# Side-chain changes in a minibinder against SUS1

The target is the transcription and mRNA export factor SUS1 from Boletales.

Target sequence: MMSKAAPEIESLYSQVHRRMVESGEWDRILRLLAAKLSEHGWSDELCHRAKERARAMDPLSFRAVLEEISPHAQVTVPLAVKREITNLIRQYVREQFEK

Starting binder sequence: MDIWDKDIKSISKKVIEKIIEYFDEKEGLTEEERYAYIFLKGYLNNPSPNDKDVIEELKKKGVSEEDVVSVLLKILTVLFIIFFDLVIVLN

Backbone model:
Amino acid sequence: MMSKAAPEIESLYSQVHRRMVESGEWDRILRLLAAKLSEHGWSDELCHRAKERARAMDPLSFRAVLEEISPHAQVTVPLAVKREITNLIRQYVREQFEK
Amino acid sequence: MDIWDKDIKSISKKVIEKIIEYFDEKEGLTEEERYAYIFLKGYLNNPSPNDKDVIEELKKKGVSEEDVVSVLLKILTVLFIIFFDLVIVLN
Repeated sequence: MMSKAAPEIESLYSQVHRRMVESGEWDRILRLLAAKLSEHGWSDELCHRAKERARAMDPLSFRAVLEEISPHAQVTVPLAVKREITNLIRQYVREQFEK
Repeated sequence: MDIWDKDIKSISKKVIEKIIEYFDEKEGLTEEERYAYIFLKGYLNNPSPNDKDVIEELKKKGVSEEDVVSVLLKILTVLFIIFFDLVIVLN
């Protein structure tokens, strides 16, 4: 199951995510992600790149900036950060699946 | 720079709607974008109550723990990056 899950399964994923948000764990992980990315210099580099791109645009299109910058931002997330965040998500999911 | 520190919970309905508009107009979504899109639409418009049986339904469908982890990571990553980019561009 690589890319397109059935619609009913996707609804279940959304419900798990909602549960995670309501528990406060989603916000906790997001804050940690932001802090770790900032520590690695990722946030500053991305901010600089996005602003340089926006300055070069006439007219300014935030949609065009997003389409260009977001793929770069995704592939440059440090592996160590991704592993840490994945482990936190895995811990939460395992607790939900265990009885 | 702690743009995210101010208030992660304050991702406003208007920001979410702008992200959905972005996905509505984009032709072809990556797998990560599609999950984020589905989640955001569900978040705004899902009338369903929090269902205690969601894990059992996932198990009945044959969804593994690692499948769920992968999807949540994709949603987290895409939403964080798009939100961060929006804040940068709008400032």

Every structure and outcome here is a computed prediction about the interface, not a laboratory measurement.

## 1. R34H+T77I

With R34H+T77I, the modelled interface improves. In binder helix 3, His34 replaces the arginine's salt bridge to target Glu10 with a hydrogen bond and packing. In helix 5, Thr77 has no steady partner, whereas Ile77 lies against target Lys82, whose long hydrocarbon stem may suit a nonpolar neighbor. Either mutation could be responsible, and both enter the parent sequence, on which the next mutant is built.

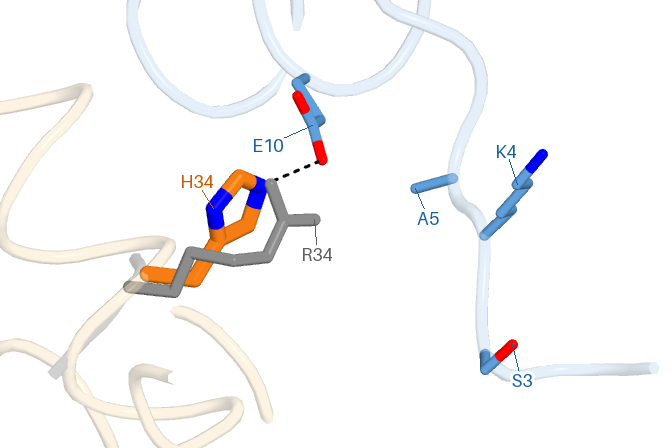
R34H near target Lys4 and Glu10, with the old side chain gray, the new one orange and target residues blue. Each close-up shows one of several predicted models, with close polar atoms joined by dashes; the text counts only contacts that most of the models share.

## 2. D7I+H34R+D85I

This mutant is predicted to be neutral. Binder Asp85 hydrogen-bonds to target Ser70, while Ile85 instead meets the hydrophobic target residues Phe62, Leu66 and Ile69. Binder Arg34 restores the salt bridge to target Glu10, and position 7 has no steady contact either way. Gains and losses may cancel, and the parent sequence stays.

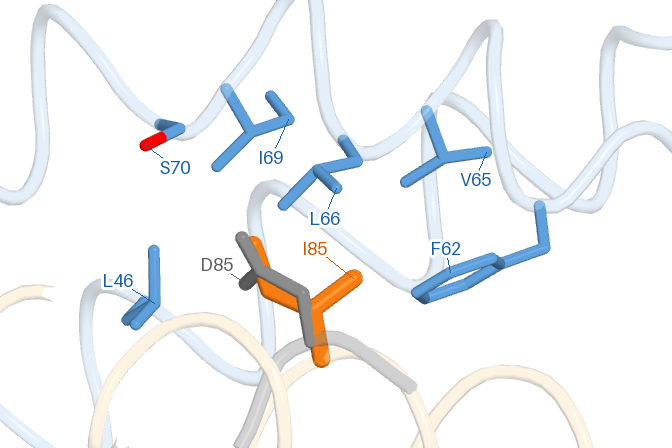
D85I among target Phe62, Leu66, Ile69 and Ser70.

## 3. E25Y+V54L+I88F

E25Y+V54L+I88F is level with the parent sequence by the score. Binder Leu54 keeps the valine's contacts and also reaches target Arg19. The binder's new aromatic rings engage little: Tyr25 gives up a salt bridge to target Arg63, and Phe88 only grazes the surface where isoleucine rests on target Cys47 and Ala50. None is kept.

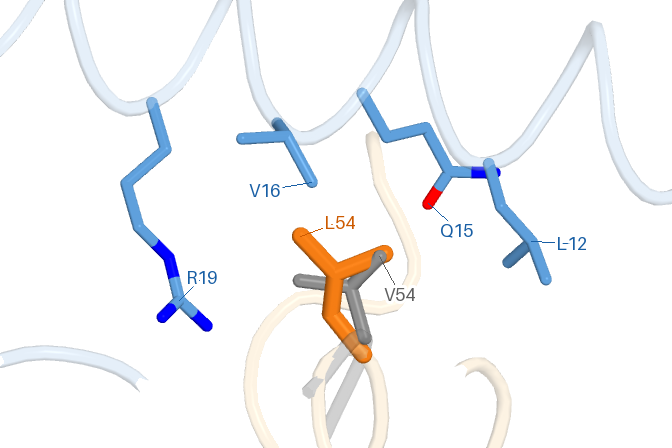
V54L beside target Leu12, Gln15, Val16 and Arg19.

## 4. Y35L+D67Y+L72F

The mutant Y35L+D67Y+L72F is predicted to bind worse and is set aside. Binder Leu35 keeps target Tyr13 but loses Glu10, and binder Phe72 trades target His17 for Val16 and Met20. Binder Tyr67 settles against target Tyr13, which the aspartate only skims, while binder Val68 loses that contact. The added rings may disturb the fit of helix 5.

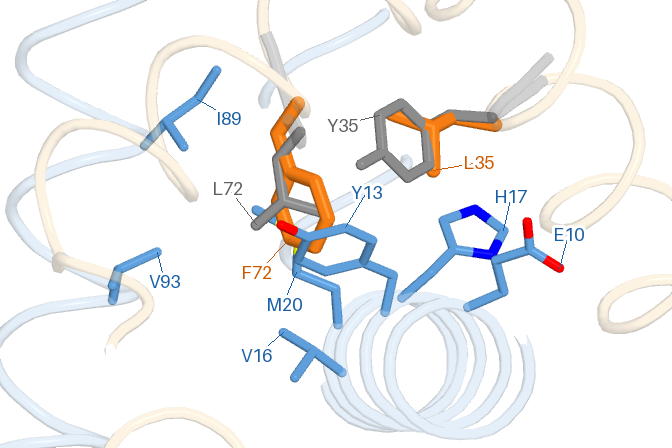
L72F and Y35L with target Glu10, Tyr13, Val16, His17 and Met20.

## 5. Y35I+F39L

Y35I+F39L leaves the modelled interface about as good as before. Binder Ile35 hardly reaches target Glu10 and Tyr13, both of which the tyrosine covers. Binder Leu39 retains target His17 and adds Ser14, perhaps compensating. Aliphatic side chains seem tolerable here, but the pair is not carried forward.

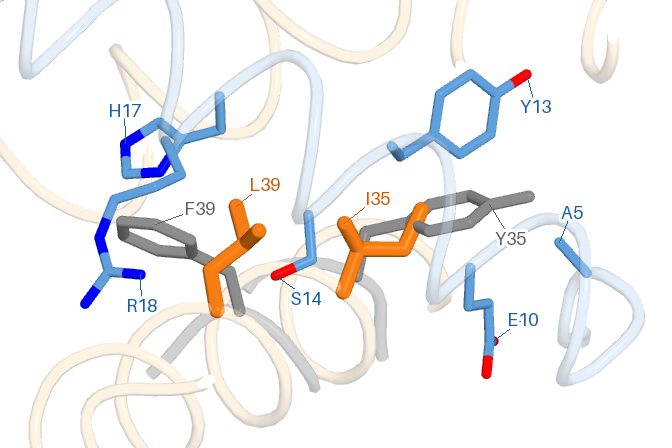
F39L and Y35I near target Glu10, Tyr13, Ser14 and His17.

## 6. W4A+H34R

The pair W4A+H34R is predicted to be neutral. Shortening binder Trp4 in helix 1 removes its contact with target Ala34, and binder Arg34 only brushes target Glu10, the histidine's hydrogen-bond partner. The large indole ring appears dispensable. The parent sequence is unchanged.

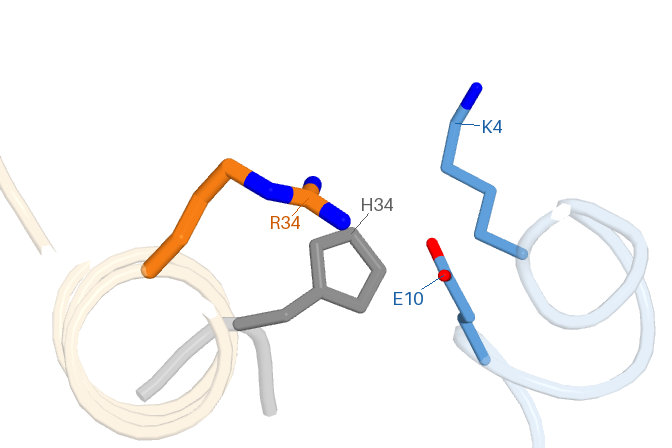
H34R beside target Lys4 and Glu10.

## 7. W4A+D7I+D85I

W4A+D7I+D85I is predicted to bind better and becomes the parent sequence. Binder Ala4 touches target Arg31 instead of Ala34, and binder Ile7 finds target Leu30, where the aspartate has no steady partner. Binder Ile85 again exchanges the hydrogen bond to target Ser70 for packing against Phe62, Leu66 and Ile69.

Replacing carboxylates beside nonpolar surfaces plausibly lowers the cost of shedding water. Yet each mutation also appears in neutral mutant 2 or 6. Both of those carry H34R, so the gain may depend on keeping binder His34, or on combining the changes in helix 1.

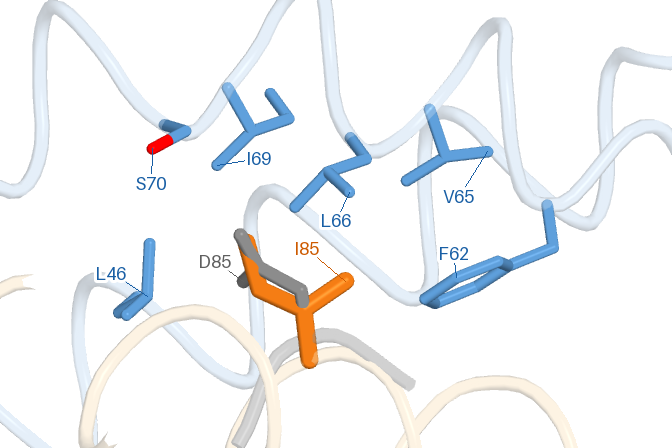
D85I with target Leu46, Phe62, Leu66, Ile69 and Ser70.

## 8. A4Q+N46Y+S48N

Under A4Q+N46Y+S48N, the modelled interface deteriorates. Binder Gln4 shifts from target Arg31 to Ala34, and binder Ile8 loses target Asp27 and Leu30. In a binder loop, Tyr46 remains marginal while Asn48 gains a hydrogen bond to target Glu22. Poorer seating of helix 1 may outweigh that bond, and the mutant is dropped.

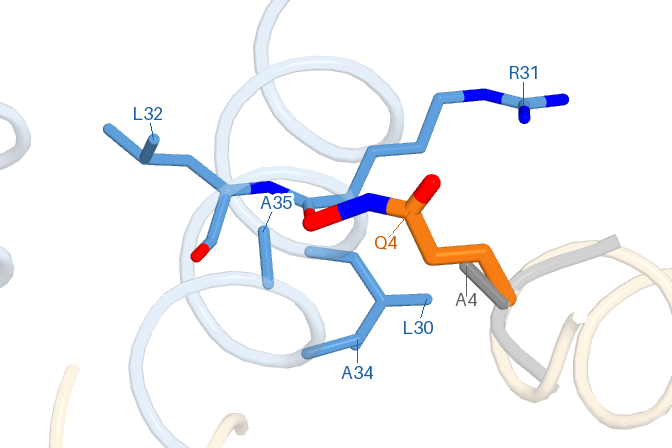
A4Q near target Leu30, Arg31 and Ala34.

## 9. Y22V+K59G+F84V

This combination is predicted to be strongly deleterious and is discarded. Binder Tyr22 spans target Arg63, Leu66 and Glu67, but valine reaches only Phe62. Binder Gly59 loses the lysine's packing and hydrogen bond at target Phe97, and binder Val84 keeps target Leu46 without Ser43 or Cys47. Each mutation shrinks a contacting side chain, so the penalty cannot be assigned to just one.

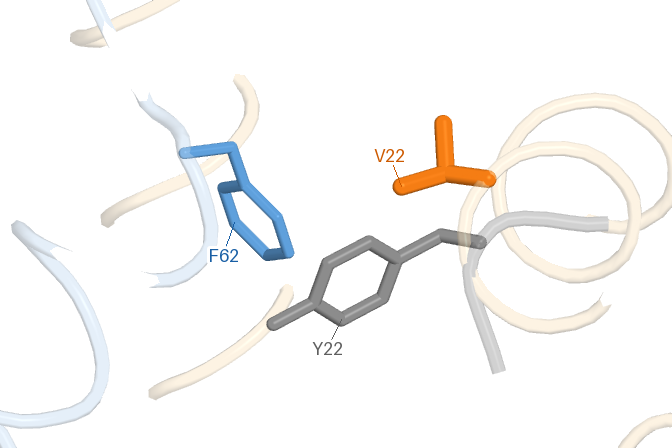
Y22V beside target Phe62, with the old binder superimposed on the new pose.

## 10. F39M+E66I

F39M+E66I is far inferior by the score, and the binder adopts a different pose. Binder Glu66 forms a salt bridge with target Arg90, whereas Ile66 lies against target Lys51, Ala54 and Arg55. Binder Met39 leaves target His17 for a glancing contact with Phe62. The salt bridge may help position the binder, although the methionine could also cause the shift. The parent sequence stands.

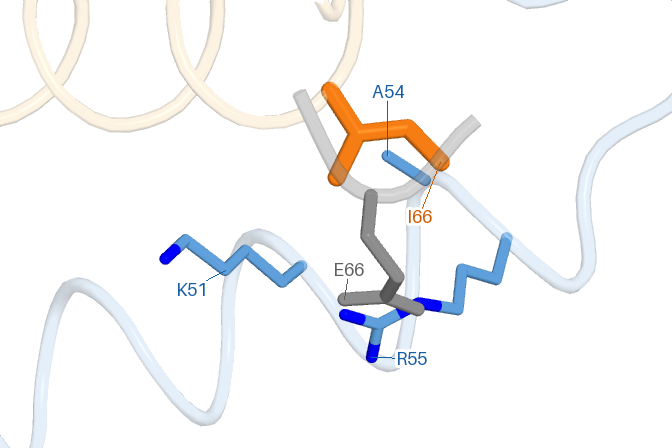
E66I near target Lys51, Ala54 and Arg55, with the old binder overlaid on the new pose.

## 11. I8L+I75G

With I8L+I75G, the modelled interface improves greatly, and both mutations join the parent sequence. Binder Leu8 touches target Asp27, Leu30 and Arg31, just as isoleucine does, while binder Gly75 nearly abandons target Trp26.

These local contacts do not explain the gain. Elsewhere, however, binder Phe39 now reaches target Trp26, and binder Tyr43 moves from target Arg18 to His17 and Val21. Glycine usually destabilizes a helix, but here it may make room for helix 3 to settle closer. Neither mutation is tested alone.

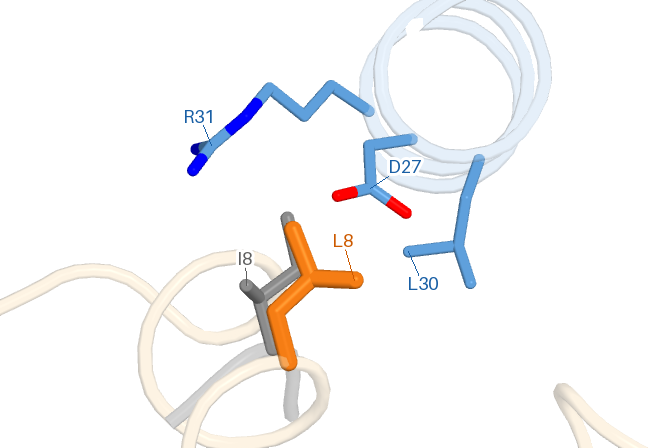
I8L against target Asp27, Leu30 and Arg31.

## 12. D2E+I7L

D2E+I7L is predicted to bind worse and is not retained. Binder Glu2 loses the aspartate's faint contact with target Arg31, and binder Leu7 loses the isoleucine's packing against target Leu30. Both mutations preserve chemical class, which suggests that side-chain shape matters at this end of the binder.

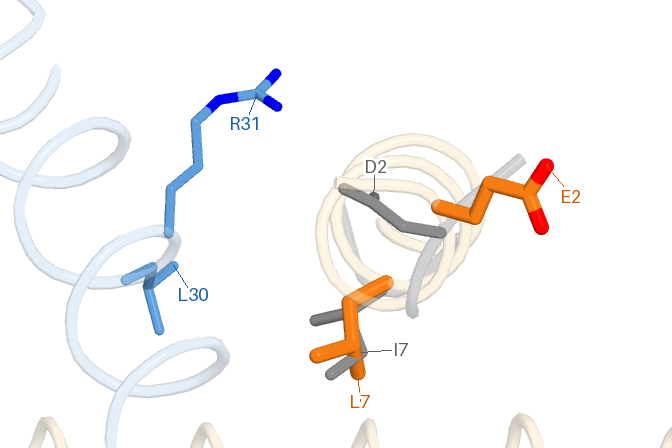
I7L and D2E near target Leu30 and Arg31.

## 13. Y35V+F80V

By the score, Y35V+F80V is comparable to the parent sequence, which stays. Binder Val80 keeps target Leu30 and Leu33 but loses Ala34, Leu37 and Trp42. Binder Val35 switches from target Tyr13 to Met2. A new hydrogen bond from binder Glu31 to the backbone of target Met2 may compensate, but the contacts do not fully explain this tolerance.

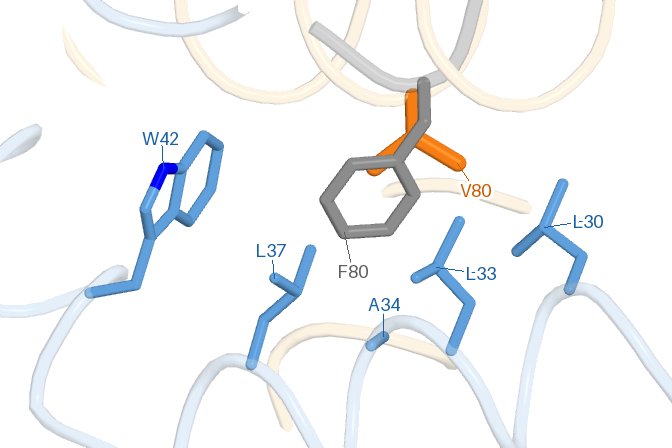
F80V among target Leu30, Leu33, Ala34, Leu37 and Trp42.

## 14. Y22R+E57R

Y22R+E57R is predicted to be neutral and is not adopted. Binder Arg22 still lies against target Arg63, despite their like charges, but loses target Leu66 and Glu67. Binder position 57 touches target Leu12 with either charge, probably through its methylene groups. The tyrosine ring at position 22 thus seems replaceable, at least by another long side chain.

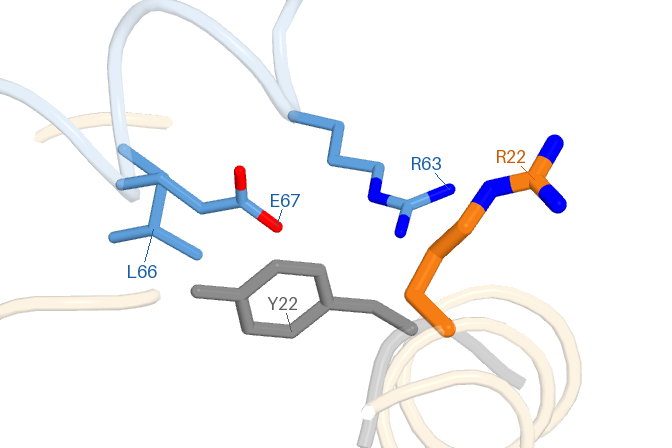
Y22R beside target Arg63, Leu66 and Glu67.

## 15. H34K+V71A

The modelled interface holds steady with H34K+V71A. Binder Lys34 loses the histidine's contacts with target Lys4 and Glu10. Binder Ala71 still touches target Tyr13, and binder Leu58 and Val68 now do too. Either this packing offsets the loss or the histidine contributes little in this background. Neither mutation is kept.

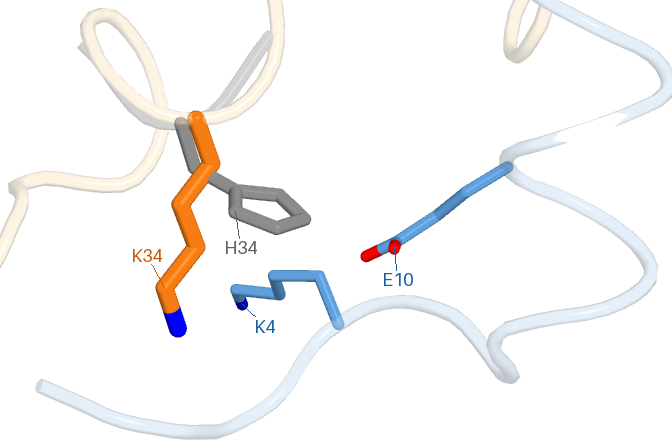
H34K near target Lys4 and Glu10.

## 16. T30D+V54I+V68W

T30D+V54I+V68W is predicted to bind far worse and is rejected. The pose changes: binder Val68 sits against target Val93 and Phe97, but Trp68 lands on target Ala54, Leu60, Phe62 and Val65. Binder Ile54 leaves target Leu12 and Gln15 for Phe62, and binder position 30 stays peripheral. Tryptophan may be too large for the valine's site, though its effect is not isolated.

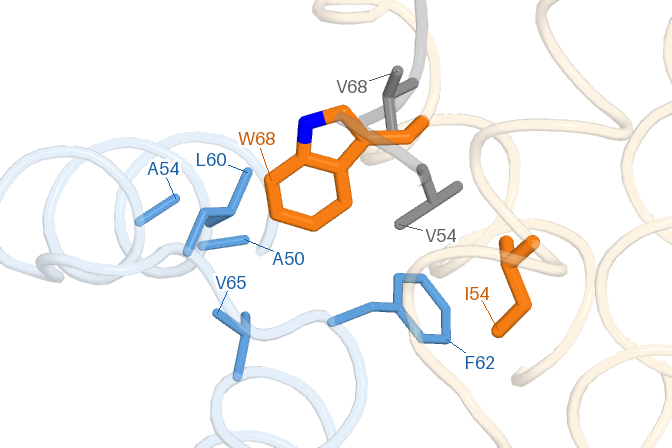
V68W and V54I with target Ala54, Leu60, Phe62 and Val65, the old binder superimposed on the new pose.

## 17. I7G+F39W+K59Q

With I7G+F39W+K59Q, the modelled interface deteriorates sharply. Binder Gly7 loses target Leu30, and binder Asp5 loses its salt bridge to target Arg31, suggesting a loosened helix 1. Binder Trp39 drops target Tyr13, while binder Gln59 still touches target Phe97 but no longer hydrogen-bonds to its backbone. Any of these could contribute, and the parent sequence remains.

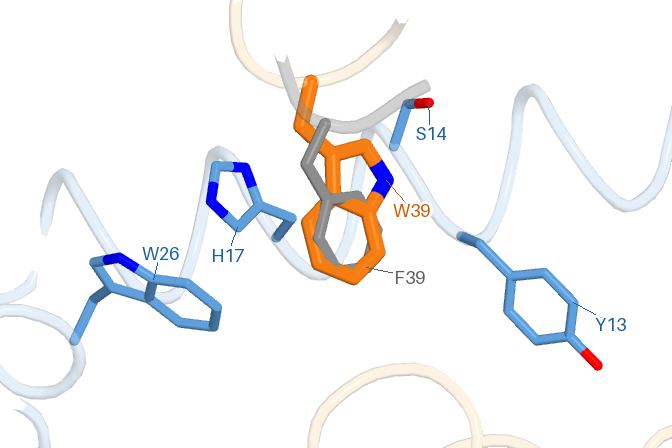
F39W among target Tyr13, Ser14, His17 and Trp26.

## 18. I7T+F39H+L76F

I7T+F39H+L76F is predicted to be strongly deleterious and is dropped. Binder Thr7 loses target Leu30, and the salt bridge from binder Asp5 again disappears. Binder His39 hydrogen-bonds to target His17 but gives up Tyr13, Ser14 and Trp26. Binder Phe76 gains target Met20, Ile29 and Ile89 while losing Leu33. The new contacts apparently fail to repay the lost packing, or the larger ring crowds its site.

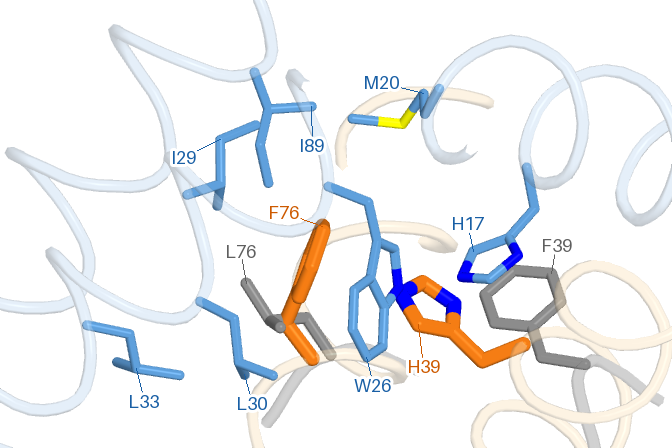
L76F and F39H with target His17, Met20, Trp26, Leu30 and Leu33.

## 19. H34Y+V54L

H34Y+V54L makes little difference by the score. Binder Tyr34 preserves the histidine's contacts and adds a hydrogen bond to the backbone of target Ala5. Binder Leu54 trades target Leu12 for Val16 and Arg19. As in mutant 3, its longer reach comes with no net benefit, and the pair is not carried forward.

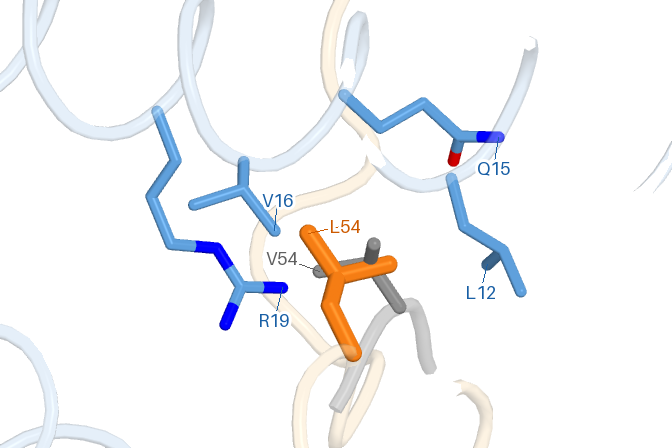
V54L with target Leu12, Gln15, Val16 and Arg19.

## The resulting design

The best design is mutant 11, which carries W4A+D7I+I8L+R34H+I75G+T77I+D85I relative to the start. It is predicted to bind far better than the starting sequence, and its interface is modelled with confidence.

Final sequence: MDIADKILKSISKKVIEKIIEYFDEKEGLTEEEHYAYIFLKGYLNNPSPNDKDVIEELKKKGVSEEDVVSVLLKGLIVLFIIFFILVIVLN

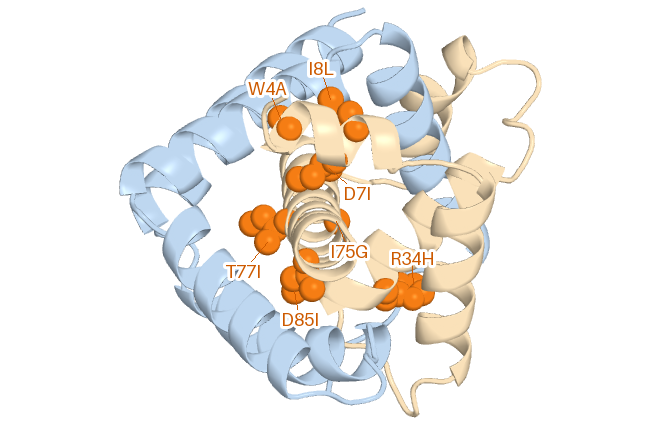
The final complex, with the target pale blue, the binder pale orange and side chains that differ from the start as orange spheres.

## What the predictions favor against SUS1

The predictions favor a long, mostly hydrophobic face on binder helix 5. Binder Val68, Val69, Leu72 and Leu73 cover the region around target Ile89, Val93 and Phe97. Binder Leu76, Phe80, Ile81 and Phe84 continue across target Trp26, Leu30, Leu33 and Trp42. Improved mutants carry isoleucine in place of polar residues at binder positions 77 and 85, and glycine at 75, which may leave space around target Trp26.

Other helices flank this face. The favored helix 1 presents Ala4, Ile7 and Leu8 to the patch around target Leu30 and Arg31, and every mutant that replaces binder Ile7 fares worse. In helix 3, binder Phe39 spans target Tyr13, His17 and Trp26. Leucine is tolerated there in an earlier background, whereas methionine, tryptophan and histidine appear only in far inferior mutants. Binder positions 34 and 57 seem more permissive.

The predictions also favor keeping binder Glu66 opposite target Arg90 and binder Lys59 at the backbone of target Phe97. They argue against larger aromatic rings at binder positions 68, 72 and 76, and against shortening positions 22, 59 and 84 together. Because the mutations come in groups, each preference is an inference, but together they point to nonpolar side chains sized to fit, with the flanking polar contacts preserved.